Designing a minibinder against a DUF2442 domain

The site on this DUF2442 domain-containing protein from the PVC group posed a mixed chemical problem. It offered an exposed strand edge needing backbone hydrogen bonds, aromatic side chains that could be buried, and acidic groups that would be costly to shield from water without a polar partner.

Target sequence: MNYDVVTVEHVDGLRLKLSFADGASGEVDFKPFIDKGGVFSVLLDVEQFKLYSIDPDWNTITWNDGELDIAPETLYFEATGAWPNKEQILNVAETPPEYGSSSSK

Starting binder sequence: GKPLRLNILRMVNGRMVELNLPTEDDARRQFLSMSEADVVEIARQFQARKLKPDSRKGIVLRLAREAVRELRARRAQ

The two are predicted to dock like this:
Amino acid sequence: MNYDVVTVEHVDGLRLKLSFADGASGEVDFKPFIDKGGVFSVLLDVEQFKLYSIDPDWNTITWNDGELDIAPETLYFEATGAWPNKEQILNVAETPPEYGSSSSK
Amino acid sequence: GKPLRLNILRMVNGRMVELNLPTEDDARRQFLSMSEADVVEIARQFQARKLKPDSRKGIVLRLAREAVRELRARRAQ
């Protein structure tokens, strides 16, 4: 996808510099997201925050063995100020119901 | 339900949303409590990937699709 995360560099604090498959790049400050509390609050510790990785199947940033994840579209928007171009609006409800998968539903 | 152990932070229709999905039942419950437009956007974001159907995120996609169908059925009533 054009908004796939390609590189991630720690800048300082809770900020990362990201590059995307379409050539865009930008810095994201994660503090506002993390400060809200919840399960992501563990990342207020910069040493935990720096243990990010790129999920090879999702091409986005993840922490804690894949249990904490931020969508790549979200990172693109936060890094560039623009929502990634919606290449397709897939009709998720238009797919024929699970005809081949389960009729016993 | 079956464990998922997945927590996702994502922008959905201009708002930052935290999906806290400890189990499949929790995911189904959360999606059914959300607006159809938000769940559709989540399903679209997941469907744009080549997810393994039995992966945690592949399971989330299946549950979001089910919730979209249910929410649409409720609106048509």

The 77-residue binder paired its first strand with target residues E67 to A71, while its helices reached target W58 and the C-terminal region. Every binding verdict here was derived computationally from the interface of a predicted structure, and neither was measured. Each candidate was built on, and compared with, the best design so far, called the incumbent. All substitutions were in the binder, and the residues they touched belonged to the target.

Candidate 1. I8->R replaced a first-strand residue that lay against target D69. The substitution was predicted to be neutral and was not retained. The arginine formed a salt bridge with D69 and reached W58 and A71, but the cost of desolvating the charges may have cancelled the gain.

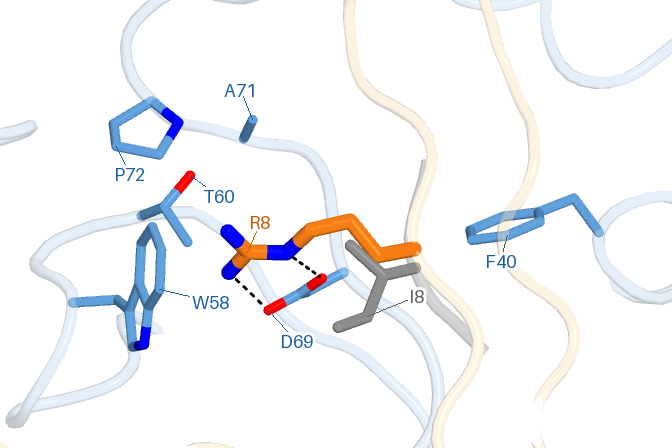
I8->R near target W58, D69 and A71, with the old side chain gray, the new one orange and target residues blue. In every panel, a dashed line is a polar contact in that particular model; the text goes by what most predictions agree on, which may be fewer bonds.

Candidate 2. E18->Q altered a second-strand contact with target F40, and R56->F replaced a helical residue that hydrogen-bonded to the D65 backbone. Predicted affinity was lower, and the incumbent stood. No reliable binding mode emerged. Phenylalanine could not supply arginine's hydrogen bond, but either substitution might have been responsible.

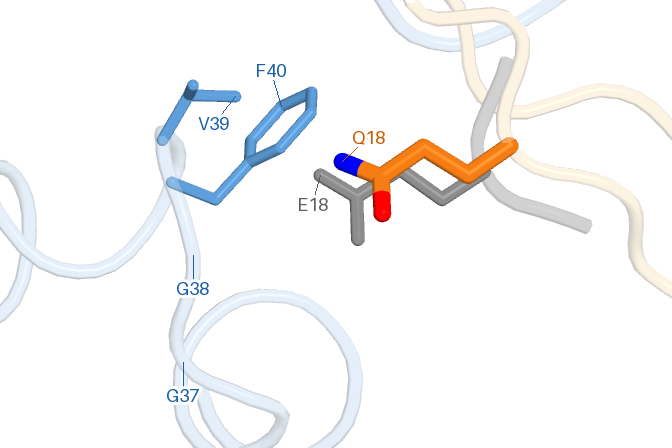
E18->Q beside target G38, V39 and F40.

Candidate 3. I8->F put an aromatic ring at the position touching target D69. The modelled interface was about as good as before, so I8 stayed. The ring still met D69, while binder R10 gained contacts with W58 and D69 and binder M11 lost T74, apparently an even trade.

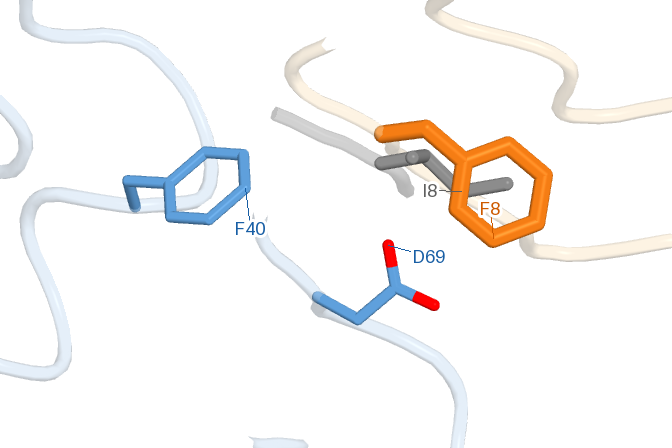
I8->F with target F40 and D69.

Candidate 4. F46->L shrank a helix 2 side chain resting on target W58. The modelled interface improved, and this became the incumbent. Leucine kept the same partner, so the contacts did not explain the gain; it may simply have fitted the indole ring better.

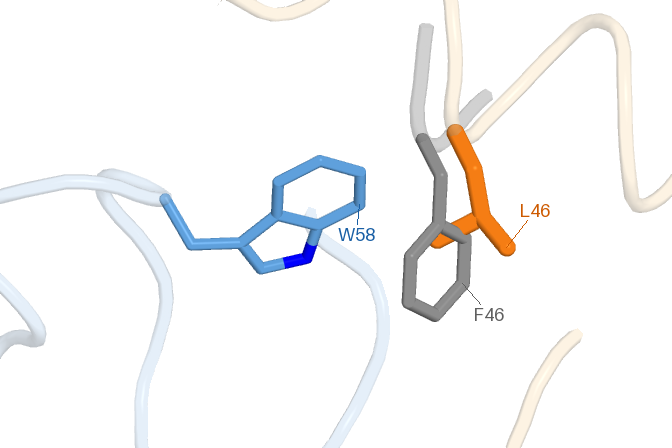
F46->L against target W58.

Candidate 5. N7->D was combined with E18->Q. N7 paired with the backbone of target E67 and D69 and touched V39, F40 and L68, while E18 touched F40 and hydrogen-bonded to the V39 backbone. Predicted affinity was far lower, and both were discarded. The binder could not be placed with confidence. A new carboxylate beside an acidic strand was a plausible cause, though E18->Q could have contributed.

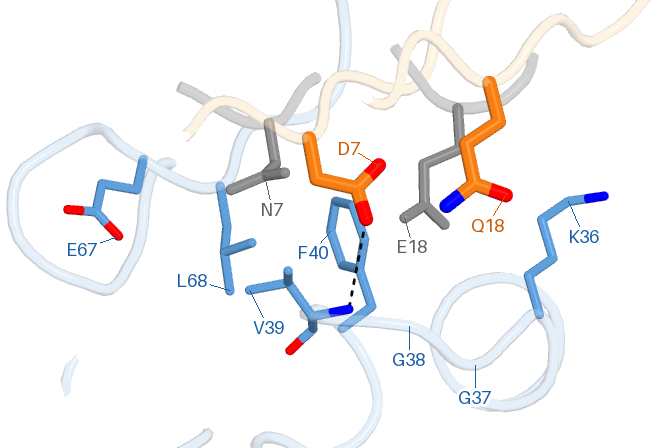
N7->D and E18->Q near target V39, F40, E67 and L68.

Candidate 6. R49->M removed a helix 2 arginine that touched target M1 and W58, formed a salt bridge with D4 and hydrogen-bonded to the W58 backbone. Predicted affinity was essentially unchanged, and the incumbent remained. Methionine contacted only P72, and binder R56 lost its bond to D65, suggesting that arginine's polar network contributed little net benefit.

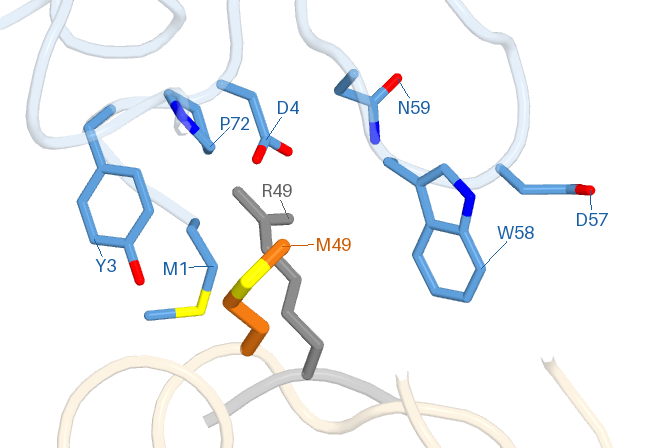
R49->M among target M1, D4, W58 and P72.

Candidate 7. N7->H changed the strand residue next to target V39, F40 and L68, and R56->E reversed the charge of the side chain bonded to the D65 backbone. The pair was predicted to be strongly deleterious and was dropped. The model gave no dependable complex. Glutamate may have been repelled by the acidic stretch around D65, but its effect could not be separated from the histidine's.

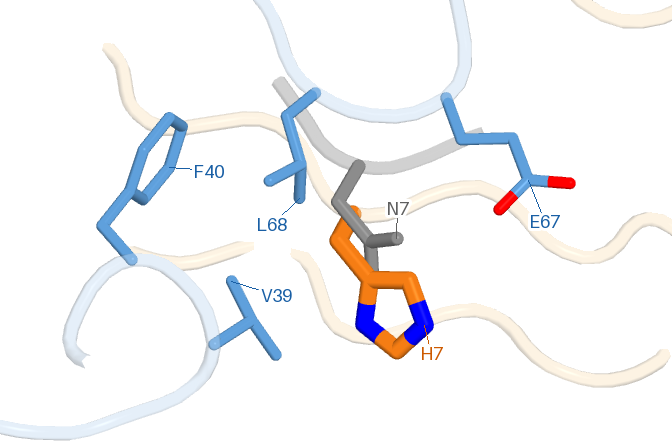
N7->H with target V39, F40, E67 and L68.

Candidate 8. L6->R replaced a first-strand leucine that only grazed target G66, E67 and D69. The modelled interface deteriorated, so leucine was kept. Arginine bonded to the G66 backbone and lay against E67, but binder R5, E41 and R56 lost contacts with E67, K86 and D65 respectively. It may have displaced the arginines already working there.

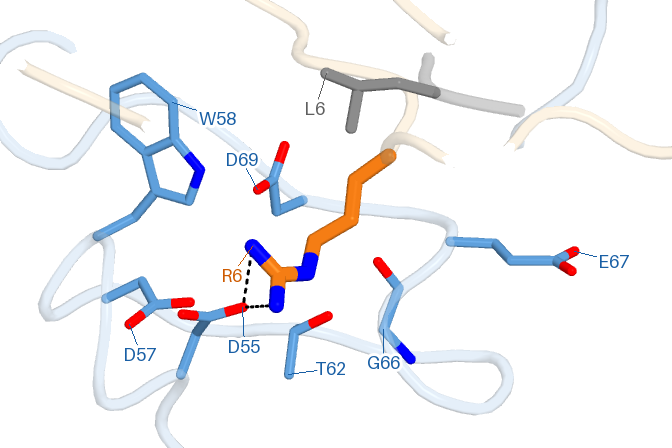
L6->R near target G66, E67 and D69.

Candidate 9. L9->D changed a strand residue that sat against target F40 and I70 and paired with the D69 and A71 backbone; R65->K changed a helical residue that merely brushed V92. Predicted affinity fell sharply, and neither was retained. The docking became uncertain. Burying a charge in a hydrophobic patch seemed the likelier cause than the conservative lysine, although neither was tested alone.

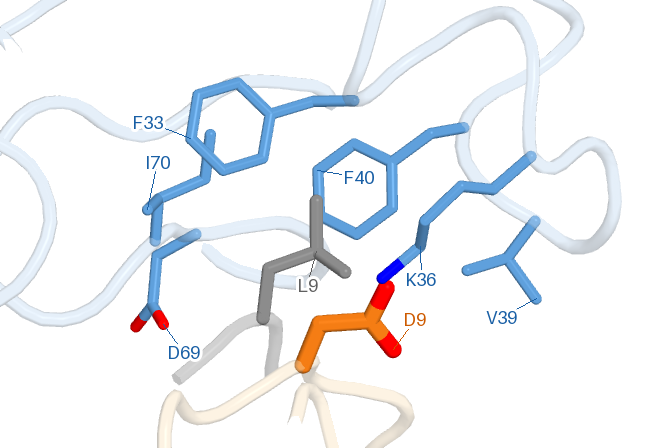
L9->D among target F33, F40 and I70.

Candidate 10. M11->R replaced a strand residue that touched target T74, F77 and W83 and hydrogen-bonded to T74 through its backbone. K50->G changed a loop residue with no stable partner. Predicted affinity was higher, and both entered the incumbent. R11 preserved those contacts and added a salt bridge to E78, although binder E41 and R69 lost K86 and A93. Arginine's long stem and charged tip seemed suited to this aromatic and acidic spot, but G50, still without contacts, might have helped by relaxing the loop.

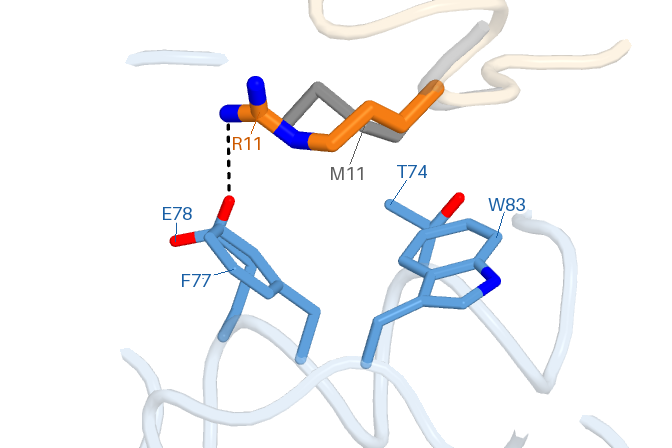
M11->R with target T74, F77, E78 and W83.

Candidate 11. R5->A shortened a loop residue lying on target E67, and L9->A shortened the side chain against F33, F40 and I70. The modelled interface deteriorated greatly, and the incumbent stood. Both alanines kept the same partners, and the strand pairing survived. Poorer filling of the hydrophobic patch, loss of charge near E67, or both could have accounted for the drop.

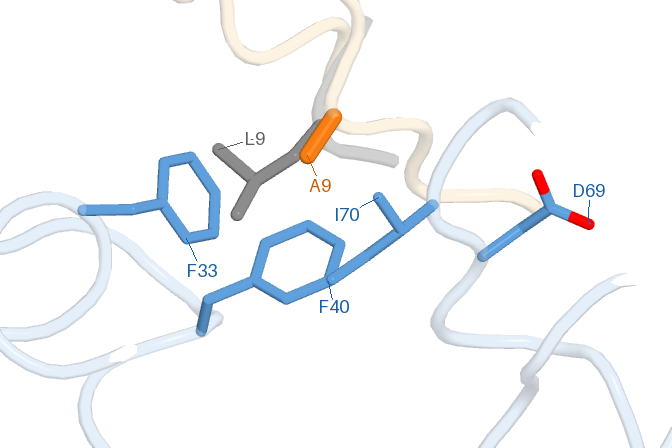
L9->A among target F33, F40 and I70.

Candidate 12. E18->Q, at the contact with target V39 and F40, was paired with R49->L, at the contact with M1, D4 and W58. This combination was predicted to be highly deleterious and was set aside. No convincing bound arrangement was found. Methionine had been tolerated at position 49, which cast suspicion on E18->Q, though branched leucine might have behaved differently.

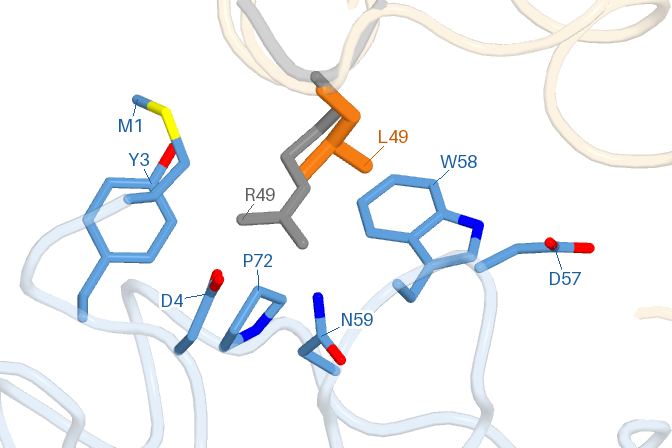
R49->L, laid onto the earlier design's pose, near target M1, D4, W58 and P72.

Candidate 13. R10->M replaced a strand arginine that touched target A71 and formed a salt bridge with E73. R49->H replaced the arginine engaging M1, D4 and W58. The modelled interface improved greatly, and both were carried forward. M10 lay against W58 and A71, while H49 met Y3, W58 and P72 and retained the bond to the W58 backbone. Binder I8 also reached W58, and binder R56 bonded to the G66 backbone. Enclosing the tryptophan probably outweighed the lost salt bridges, though neither substitution could be credited alone.

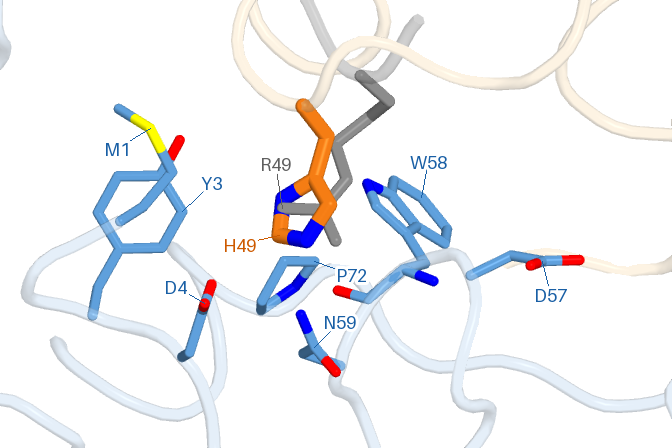
R49->H with target Y3, D4, W58 and P72.

Candidate 14. N7->Y enlarged the strand residue beside target V39, F40 and L68, and Q47->M changed a helix 2 residue lacking a steady contact. Together they were predicted to be neutral and were not adopted. Y7 kept the strand pairing and lay on E67 but lost the additional bond to its backbone, while M47 reached I89 and V92. Gains and losses may have balanced.

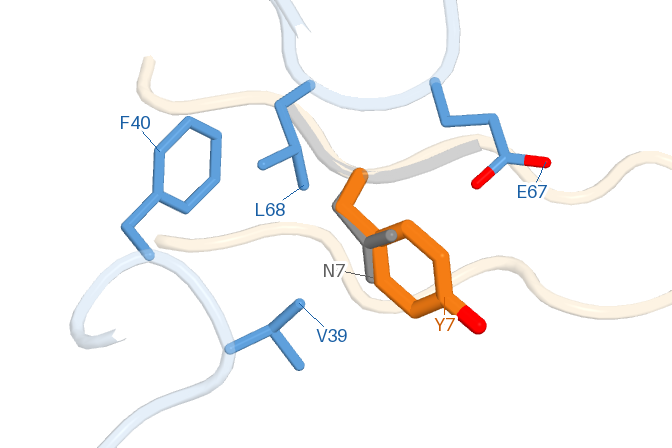
N7->Y with target V39, F40, E67 and L68.

Candidate 15. L51->D changed a loop residue resting on target D57 and W58, and R65->V changed one with no persistent partner. Predicted affinity was lower, leaving the incumbent in place. D51 hydrogen-bonded to W58 but gave up leucine's packing, and V65 made no lasting contact. Exchanging nonpolar cover for a negative charge near D57 was the more likely cause.

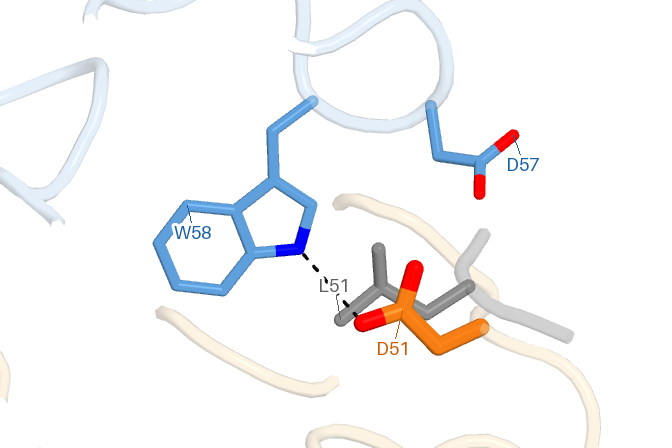
L51->D beside target D57 and W58.

Candidate 16. N7->L replaced the amide that touched target V39, F40 and L68 and made an additional hydrogen bond to the E67 backbone. The substitution was predicted to be deleterious, so N7 stayed. Leucine kept the strand pairing but lost that bond and F40; binder E18 also lost F40, and binder R56 lost G66. Since tyrosine had lacked the same bond, the disturbed packing around F40 may have mattered more.

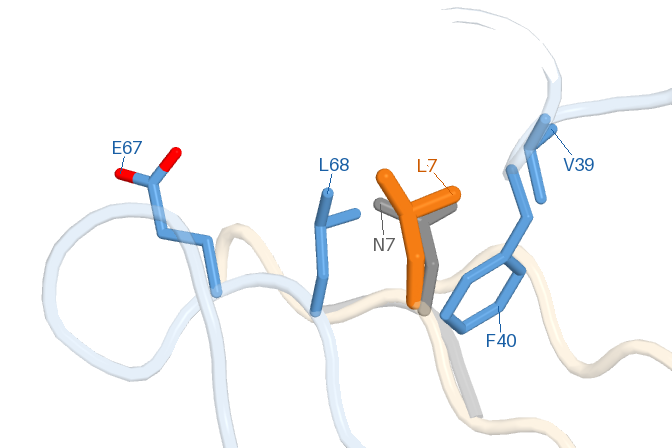
N7->L with target V39, F40, E67 and L68.

Candidate 17. E41->I changed a helix 2 residue that scarcely reached target W83. The modelled interface held level, and the incumbent was kept. Isoleucine found no stable partner, and relieving the close approach of binder R44 to target K86, both positive, brought no evident benefit.

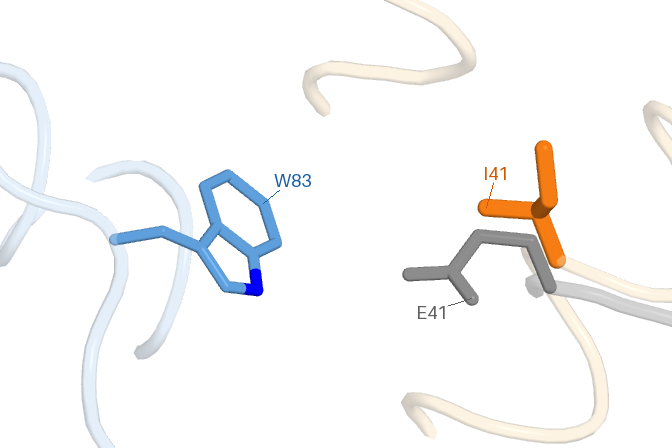
E41->I near target W83.

The best design was candidate 13, carrying F46->L, M11->R, K50->G, R10->M and R49->H. Its interface was confidently modelled, and its predicted affinity was far higher than the starting binder's.

Final binder sequence: GKPLRLNILMRVNGRMVELNLPTEDDARRQFLSMSEADVVEIARQLQAHGLKPDSRKGIVLRLAREAVRELRARRAQ

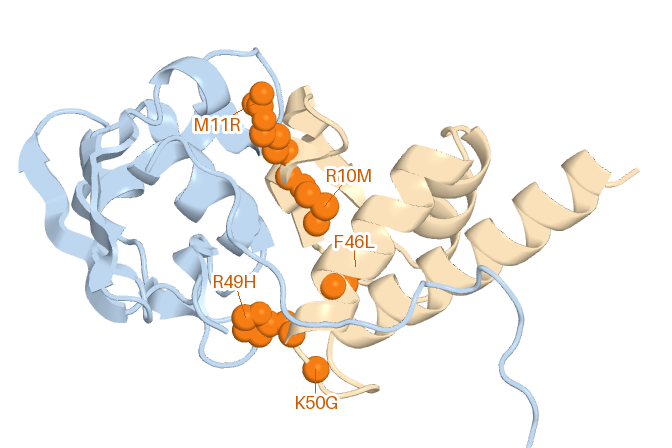
The final complex, with the target pale blue, the binder pale orange and side chains that differ from the start as orange spheres.

The predictions favored a binder strand paired with target E67 to A71, with the small polar N7 beside V39 and F40, the hydrophobic L9 against F33, F40 and I70, and R11 spanning F77 and W83 to reach E78. They also favored surrounding target W58 with largely uncharged side chains: binder I8, M10, L46, H49 and L51. Binder K57 supplied salt bridges to target D55 and D69, although it was never varied.

The modelled results argued against arginine at binder position 6 and leucine at 7. Evidence from paired substitutions also cautioned against acids at 7, 9, 51 and 56, shrinking L9 together with R5, and replacing E18 with glutamine. Binder positions 8 and 41 tolerated the changes tried, and extra contacts or salt bridges did not in themselves raise predicted affinity.